# Changing a minibinder against an FHA domain, a few residues at a time

The target's only tryptophan sits on a β-strand, among the nonpolar side chains of a binding site bordered by aspartate-rich loops. The target is an FHA domain-containing protein from Eubacteriales, possibly just one domain of it, and the binder is a 64-residue minibinder. Nothing here is measured: every structure and binding outcome is a computational prediction.

Target sequence: MIIGKAGQGQRPDVDLSDCAYSSFVDFQHAILNFCLDQWYVEDAESHNGVKVEKAEDGECYKVIHHPCRVSAGDILHIANTRLLLT

Starting binder: MIIKRRRVRDKDGNLYFIYEYEKDDGSVIYLVFVLKGDTLVLLSQEEAERAVKELEGYPVEEEN

Predicted structure:
Amino acid sequence: MIIGKAGQGQRPDVDLSDCAYSSFVDFQHAILNFCLDQWYVEDAESHNGVKVEKAEDGECYKVIHHPCRVSAGDILHIANTRLLLT
Amino acid sequence: MIIKRRRVRDKDGNLYFIYEYEKDDGSVIYLVFVLKGDTLVLLSQEEAERAVKELEGYPVEEEN
């Protein structure tokens, strides 16, 4: 499942074009996968990066090189766009 | 894989993105995102099912 913004005849699965900070989002920015009842996020070589803000400590961890597991209460930062998992 | 997607606004103007996701065994679940202010929220599976039922009958905005 691809997270990004629409443009140039392409549309991602999760379209952030309606969000306030969509200008910082690449057309293919991140990949969100649901596997074995767990969410995993990957950076799709984005310009502005992907971070995970963990609910347990409130710290942001940059997603690079490999998928990062995300849980309910965590906040994904797709560039500056916040995606809360519940 | 995503096999269907639609957009629905509720009475308060919140924009819902409703996806039908086909799992490897052929079963289909709902994945629902809602834009609340400037934060996008991915609903839990239980909340997604309730949201789909509560939004039944609202006008559907399909994306091109």

The binder's fourth strand pairs with the target's last, through backbone hydrogen bonds from binder L40 and L42 to target R82, L84 and T86. Each mutant is built on, and compared with, the best design so far, called the reference. Changed residues always belong to the binder.

## L40G/N64K

The binder bearing L40G/N64K is predicted to engage the target far less tightly than the reference does. L40 rests against target L83, while N64 only grazes target R11. Glycine removes the side chain and loosens the pairing strand, making it the likelier cause, but the mutant has no reliable pose to inspect.

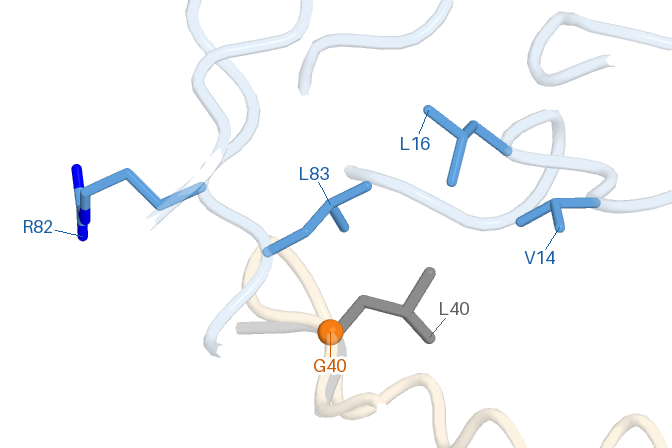
L40G near target V14, L16, R82 and L83, with the old side chain gray, the new one orange and target residues blue. Here and below, any dashes link polar atoms that lie close in one sampled model; the text counts only contacts that most of the models share.

## L40F/V41D

L40F/V41D yields a much looser binder in the prediction, with no dependable placement. Phenylalanine may crowd the space beside target L83. Aspartate, which favors strands poorly, puts a charge where V41 touches target L84. Either could disturb the pairing.

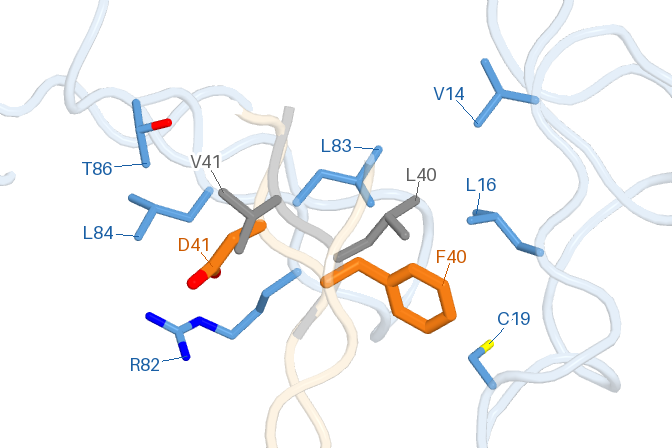
L40F/V41D near target R82, L83, L84 and T86.

## I29V/E63Q

With I29V/E63Q, the modelled binder grips the target worse. I29 leans on target F34, and valine, one carbon shorter, loses steady contact. Position 63 only brushes the target before and after, so the lost nonpolar contact is the more plausible explanation.

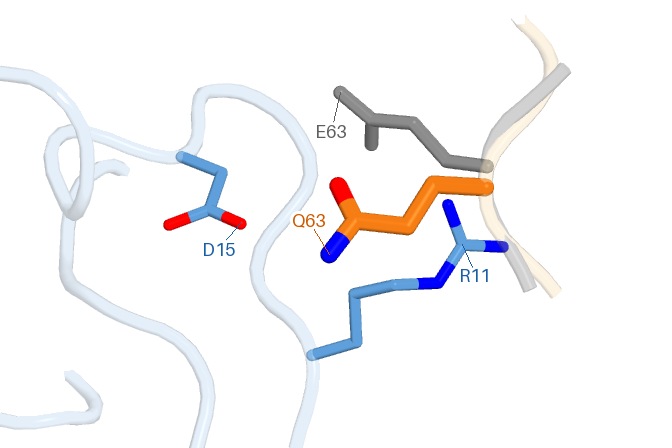
E63Q near target R11 and D15.

## L40I/L42Y/E63Y

The L40I/L42Y/E63Y mutant is predicted to be a weaker binder, and its pose is uncertain. In the reference, L42 nestles against target W39 and L85, where tyrosine may be too bulky. The simultaneous changes at 40 and 63 prevent a firm attribution.

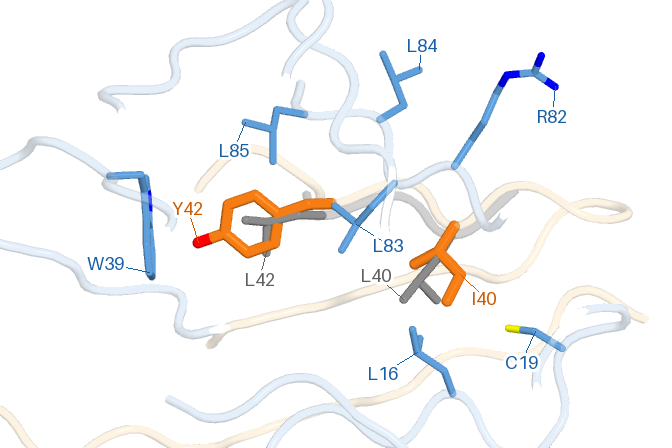
L42Y and L40I near target W39, L83, L84 and L85.

## L40P/L42V

For L40P/L42V, the computed verdict is a large loss, with no trustworthy pose. Proline lacks the backbone NH that strand pairing uses, and valine has less reach toward target W39 and L85. Both main pairing positions are thus altered at once.

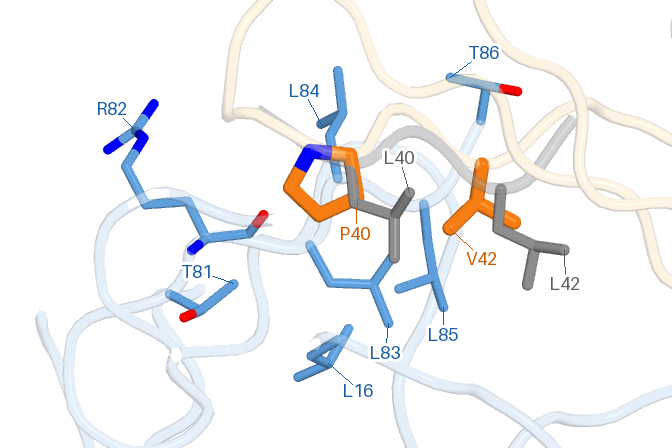
L42V/L40P, laid onto the reference pose, near target R82, L83, L84 and L85.

## L40F/L42G

With L40F/L42G, predicted affinity falls sharply, and the binder finds no convincing position. Bulk is added beside target L83, while the side chain meeting target W39 and L85 disappears. A ring at one position apparently cannot make up for a gap at the other.

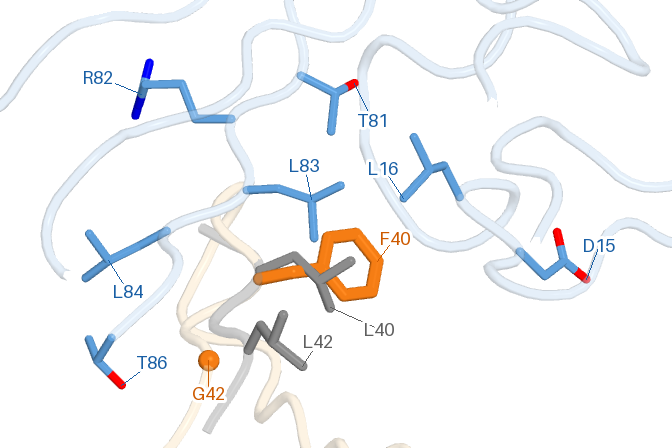
L40F/L42G near target L16, R82, L83 and L84.

## F33D/T39I

The binder bearing F33D/T39I is expected to engage the target far less tightly, and cannot be placed with confidence. F33 covers target V14 and L83, and T39 touches target R82. Burying aspartate against nonpolar residues is costly, which makes F33D the main suspect.

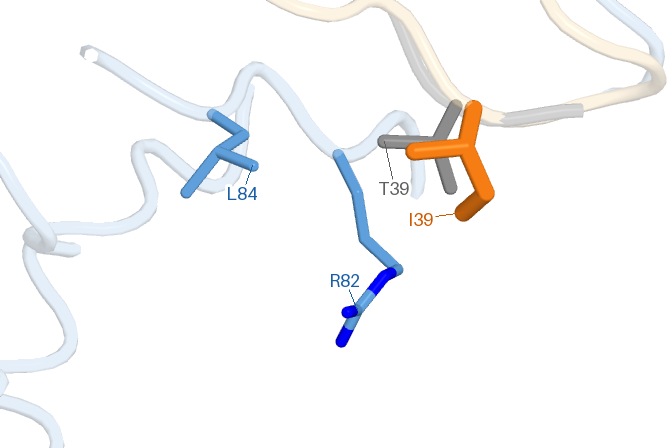
T39I, laid onto the reference pose, near target R82 and L84.

## Y19L/T39I

Y19L/T39I yields a tighter predicted binder and becomes the reference. Y19 hydrogen-bonds to the backbone of target D13, whereas leucine settles against target M1, a good nonpolar match. I39 only skims target R82. Binder R7 and R9 gain salt bridges to target D15 and D18, although R5 and V41 lose some contacts.

Neither change is isolated, but T39I is tolerable here, which strengthens the case against F33D.

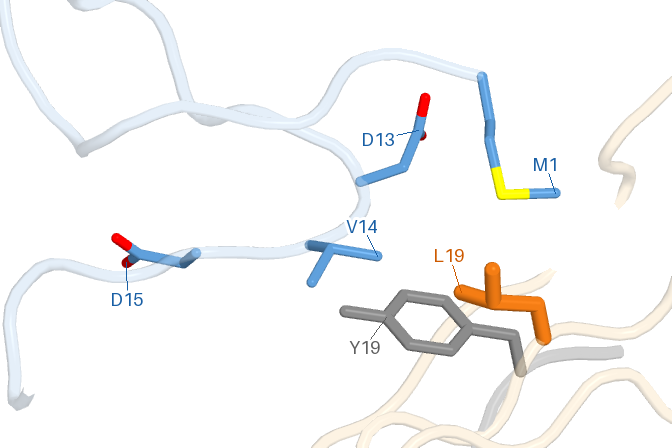
Y19L near target M1, D13, V14 and D15.

## L40V/V41I

With L40V/V41I, the binder grips the target better in the model, and both changes are carried forward. V40 keeps the backbone bonds and the contact with target L83 but gives up target V14. I41, like the valine before it, is only lightly in touch with the target.

The contacts do not explain the gain. Valine and isoleucine both branch at the β-carbon and favor strands, so this pair may steady the binder's edge.

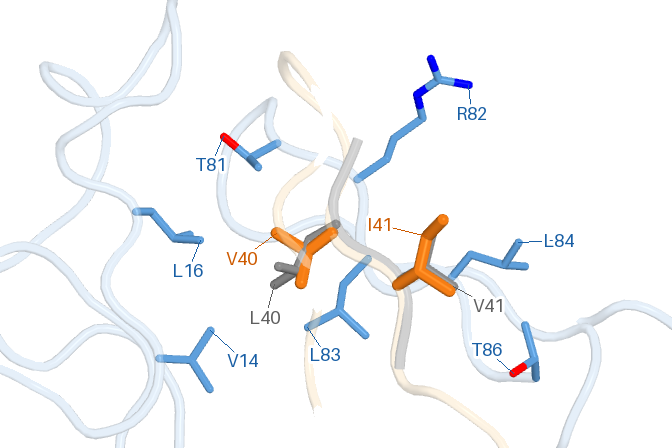
L40V/V41I near target V14, R82, L83, L84 and T86.

## K23L/F33L

The K23L/F33L mutant is computed to be weaker than the reference. Position 23 trades a salt bridge with target D37 for contact with target F34. L33 still reaches target M1 and V14, but loses target L32 and L83, which the ring also touches in this reference. Either loss could matter.

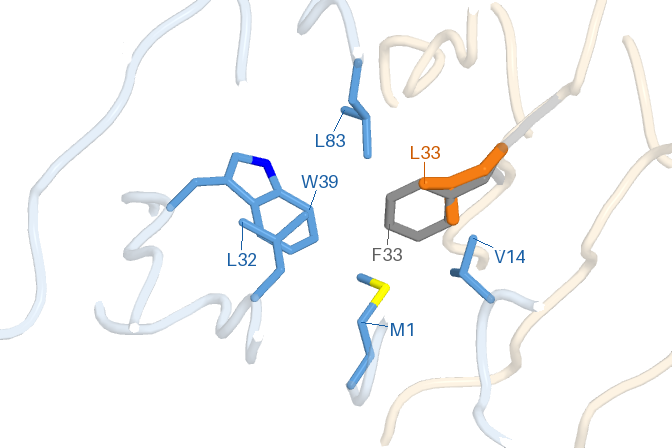
F33L near target M1, V14, L32, W39 and L83.

## F33I/E62Q

For F33I/E62Q, the predicted verdict is a loss. Isoleucine also misses target L32 and L83, and binder V40 loses its backbone bonding to target R82. Neutral Q62 stays against target R11 without the salt bridge. The repeated pattern at 33 suggests that this hollow needs the ring's reach, though the lost charge may contribute.

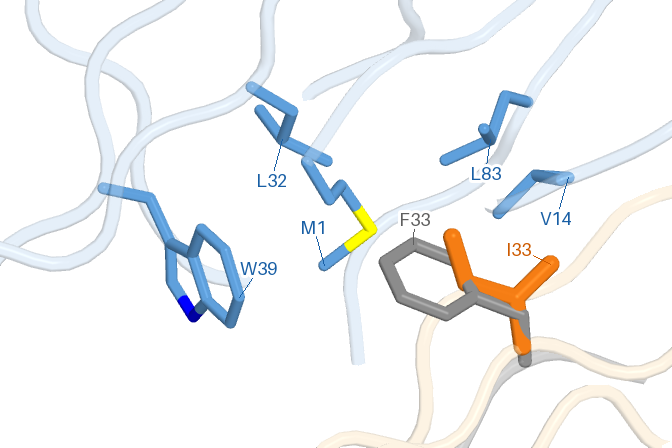
F33I near target M1, V14, L32, W39 and L83.

## L35K/L43Y

With L35K/L43Y, computed affinity falls. K35 keeps leucine's contact with target C19 and adds a hydrogen bond to the backbone of target D15 and a salt bridge to target D18. However, binder R9 loses its own bridge to D18, so lysine may merely displace an existing partner. Position 43 only grazes target T86 either way.

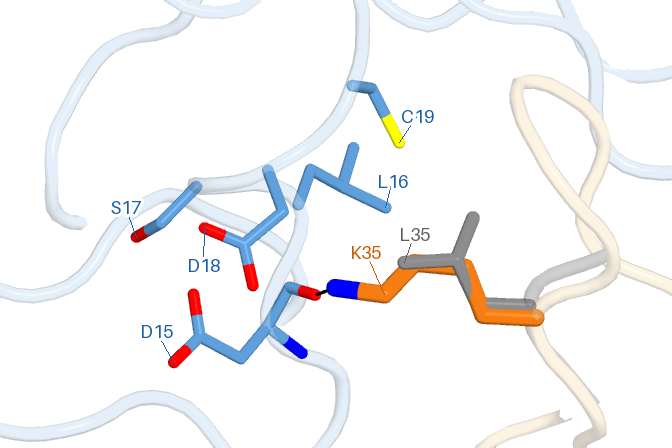
L35K near target D15, D18 and C19.

## V40L/I41L

The binder bearing V40L/I41L is predicted to engage the target far less tightly. L40 regains target V14 and L41 lies against target L84, while binder I39 loses its contact with target R82. Added contact does not guarantee a better design: removing both β-branched residues may leave the strand less suited to pairing.

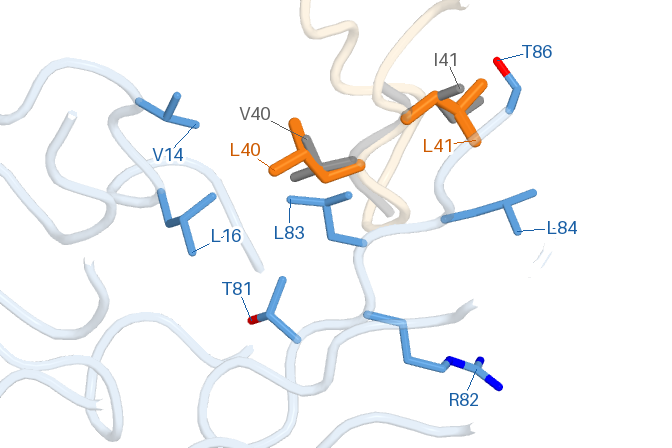
V40L/I41L near target V14, R82, L83 and L84.

## K4R/L31P/V40L

K4R/L31P/V40L yields a looser binder in the model. Position 4 makes no steady contact either way. P31 keeps target W39 but exchanges target F34 for M1, and proline may strain the third strand. L40 again reaches target V14 as binder I39 leaves target R82, and binder E61 replaces E62 opposite target R11. No single cause can be assigned.

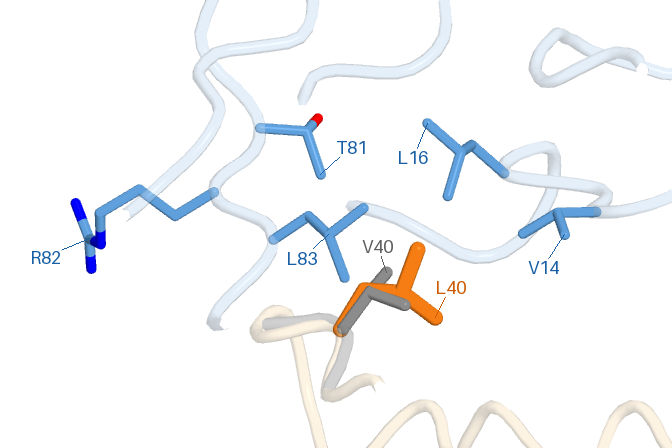
V40L near target V14, L16, R82 and L83.

## V40L/I41R

With V40L/I41R, the binder is expected to grip the target much worse. R41 lies along target L84 and T86, but binder Y21 loses target F34, and binder I39 again loses target R82. All three mutants restoring L40 share that last loss and fare worse. This points toward valine at 40, although V40L never appears alone.

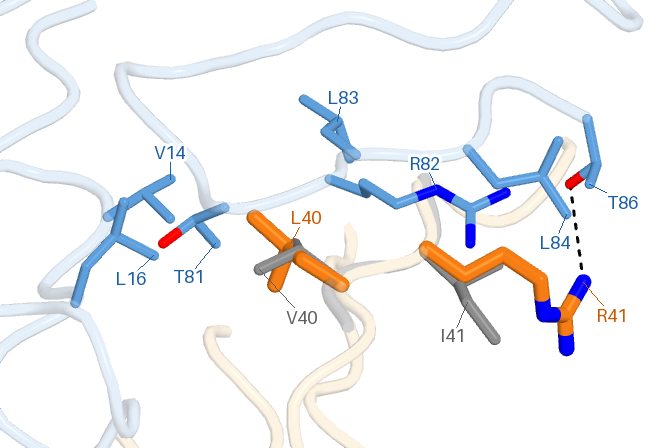
V40L/I41R near target R82, L83, L84 and T86.

## L15K/L19V/I41H

The L15K/L19V/I41H mutant is a weaker binder by prediction. V19 still meets target M1, and positions 15 and 41 remain marginal. Binder I39 loses target R82, while binder R7 gains contacts with target P12 and D15. These shifts give no clear explanation, though histidine's lower strand preference might contribute.

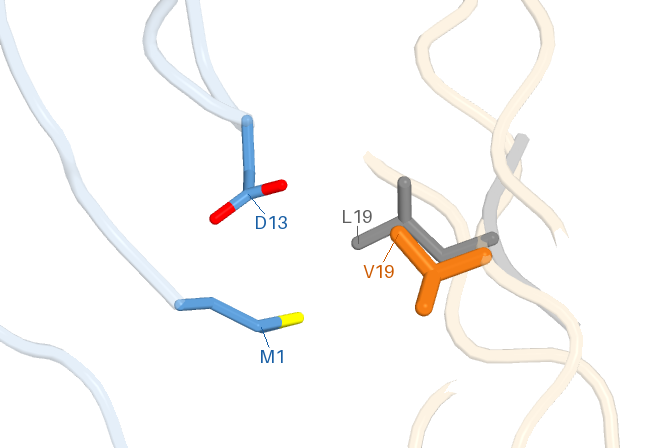
L19V near target M1 and D13.

## V8I/Y21F/Y30N

For V8I/Y21F/Y30N, the computed verdict is a gain, and this mutant becomes the reference. F21 keeps its ring against target F34 but loses tyrosine's hydrogen bond to that residue's backbone. Positions 8 and 30 have no steady target contact before or after. A purely nonpolar ring may suit this surface, or the other changes may act through the binder's fold; the contacts cannot tell us which.

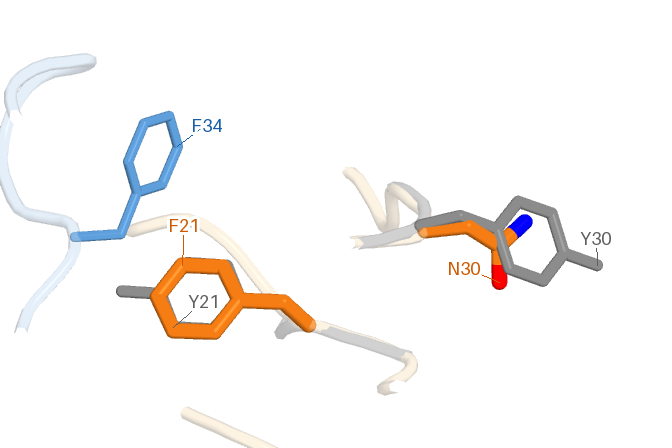
Y21F and Y30N, with target F34.

## L15Y/D38K

With L15Y/D38K, predicted affinity falls steeply. D38 sits against target A20 and hydrogen-bonds to its backbone, whereas lysine only brushes that region. Y15 moves against target D18, binder R7 and R9 lose their salt bridges, and binder L19 leaves target M1. Losing the aspartate anchor, crowding the acidic loop, or both may be responsible.

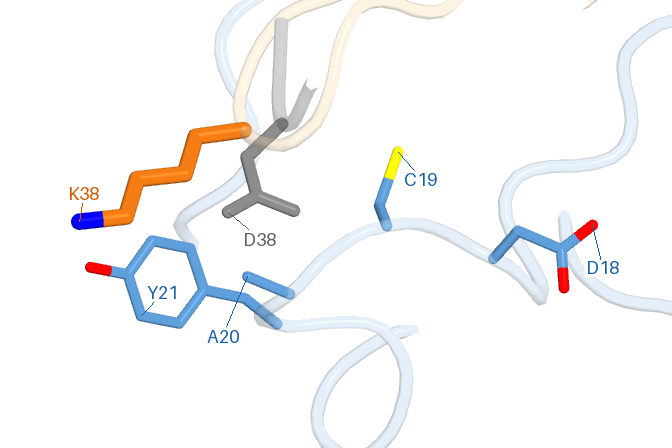
D38K near target D18, C19, A20 and Y21.

## The resulting design

The best design overall carries V8I/Y19L/Y21F/Y30N/T39I/L40V/V41I. It is predicted to bind far better than the starting binder, with a confidently modelled interface.

Final binder: MIIKRRRIRDKDGNLYFILEFEKDDGSVINLVFVLKGDIVILLSQEEAERAVKELEGYPVEEEN

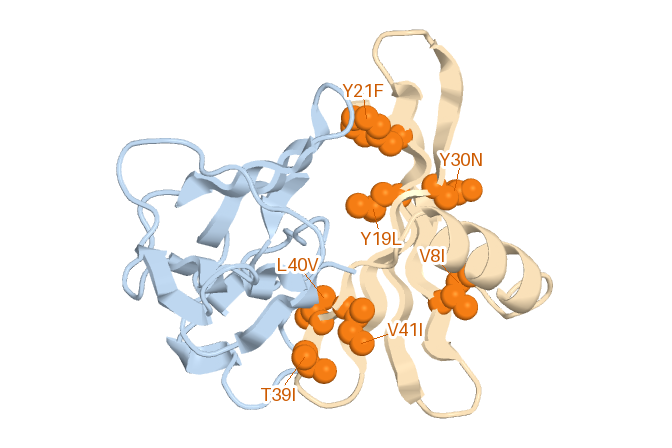
The final complex, with the target pale blue, the binder pale orange and side chains that differ from the start as orange spheres.

## What this target wants from a binder

The predictions favor an intact strand paired with target R82, L84 and T86. Binder positions 40 and 41 do best with β-branched valine and isoleucine, and L42 supplies a medium-sized nonpolar side chain against target W39 and L85.

Beside that strand, they favor a nonpolar face: the F33 ring spanning target M1, V14, L32 and L83, L19 against target M1, and F21, I29 and L31 around target F34 and W39. At the rim, they favor complementary charges, with binder R5, R7, R9 and K23 facing target D13, D15, D18 and D37, and binder E62 facing target R11. Binder D38 adds a hydrogen bond to the backbone of target A20.

The predictions argue against glycine or proline in the binder's pairing strand, large rings at 40 or 42, a smaller or charged residue at 33, and lysine at 35 or 38. Because every mutant combines changes, these preferences are inferences, firmest where several mutants agree.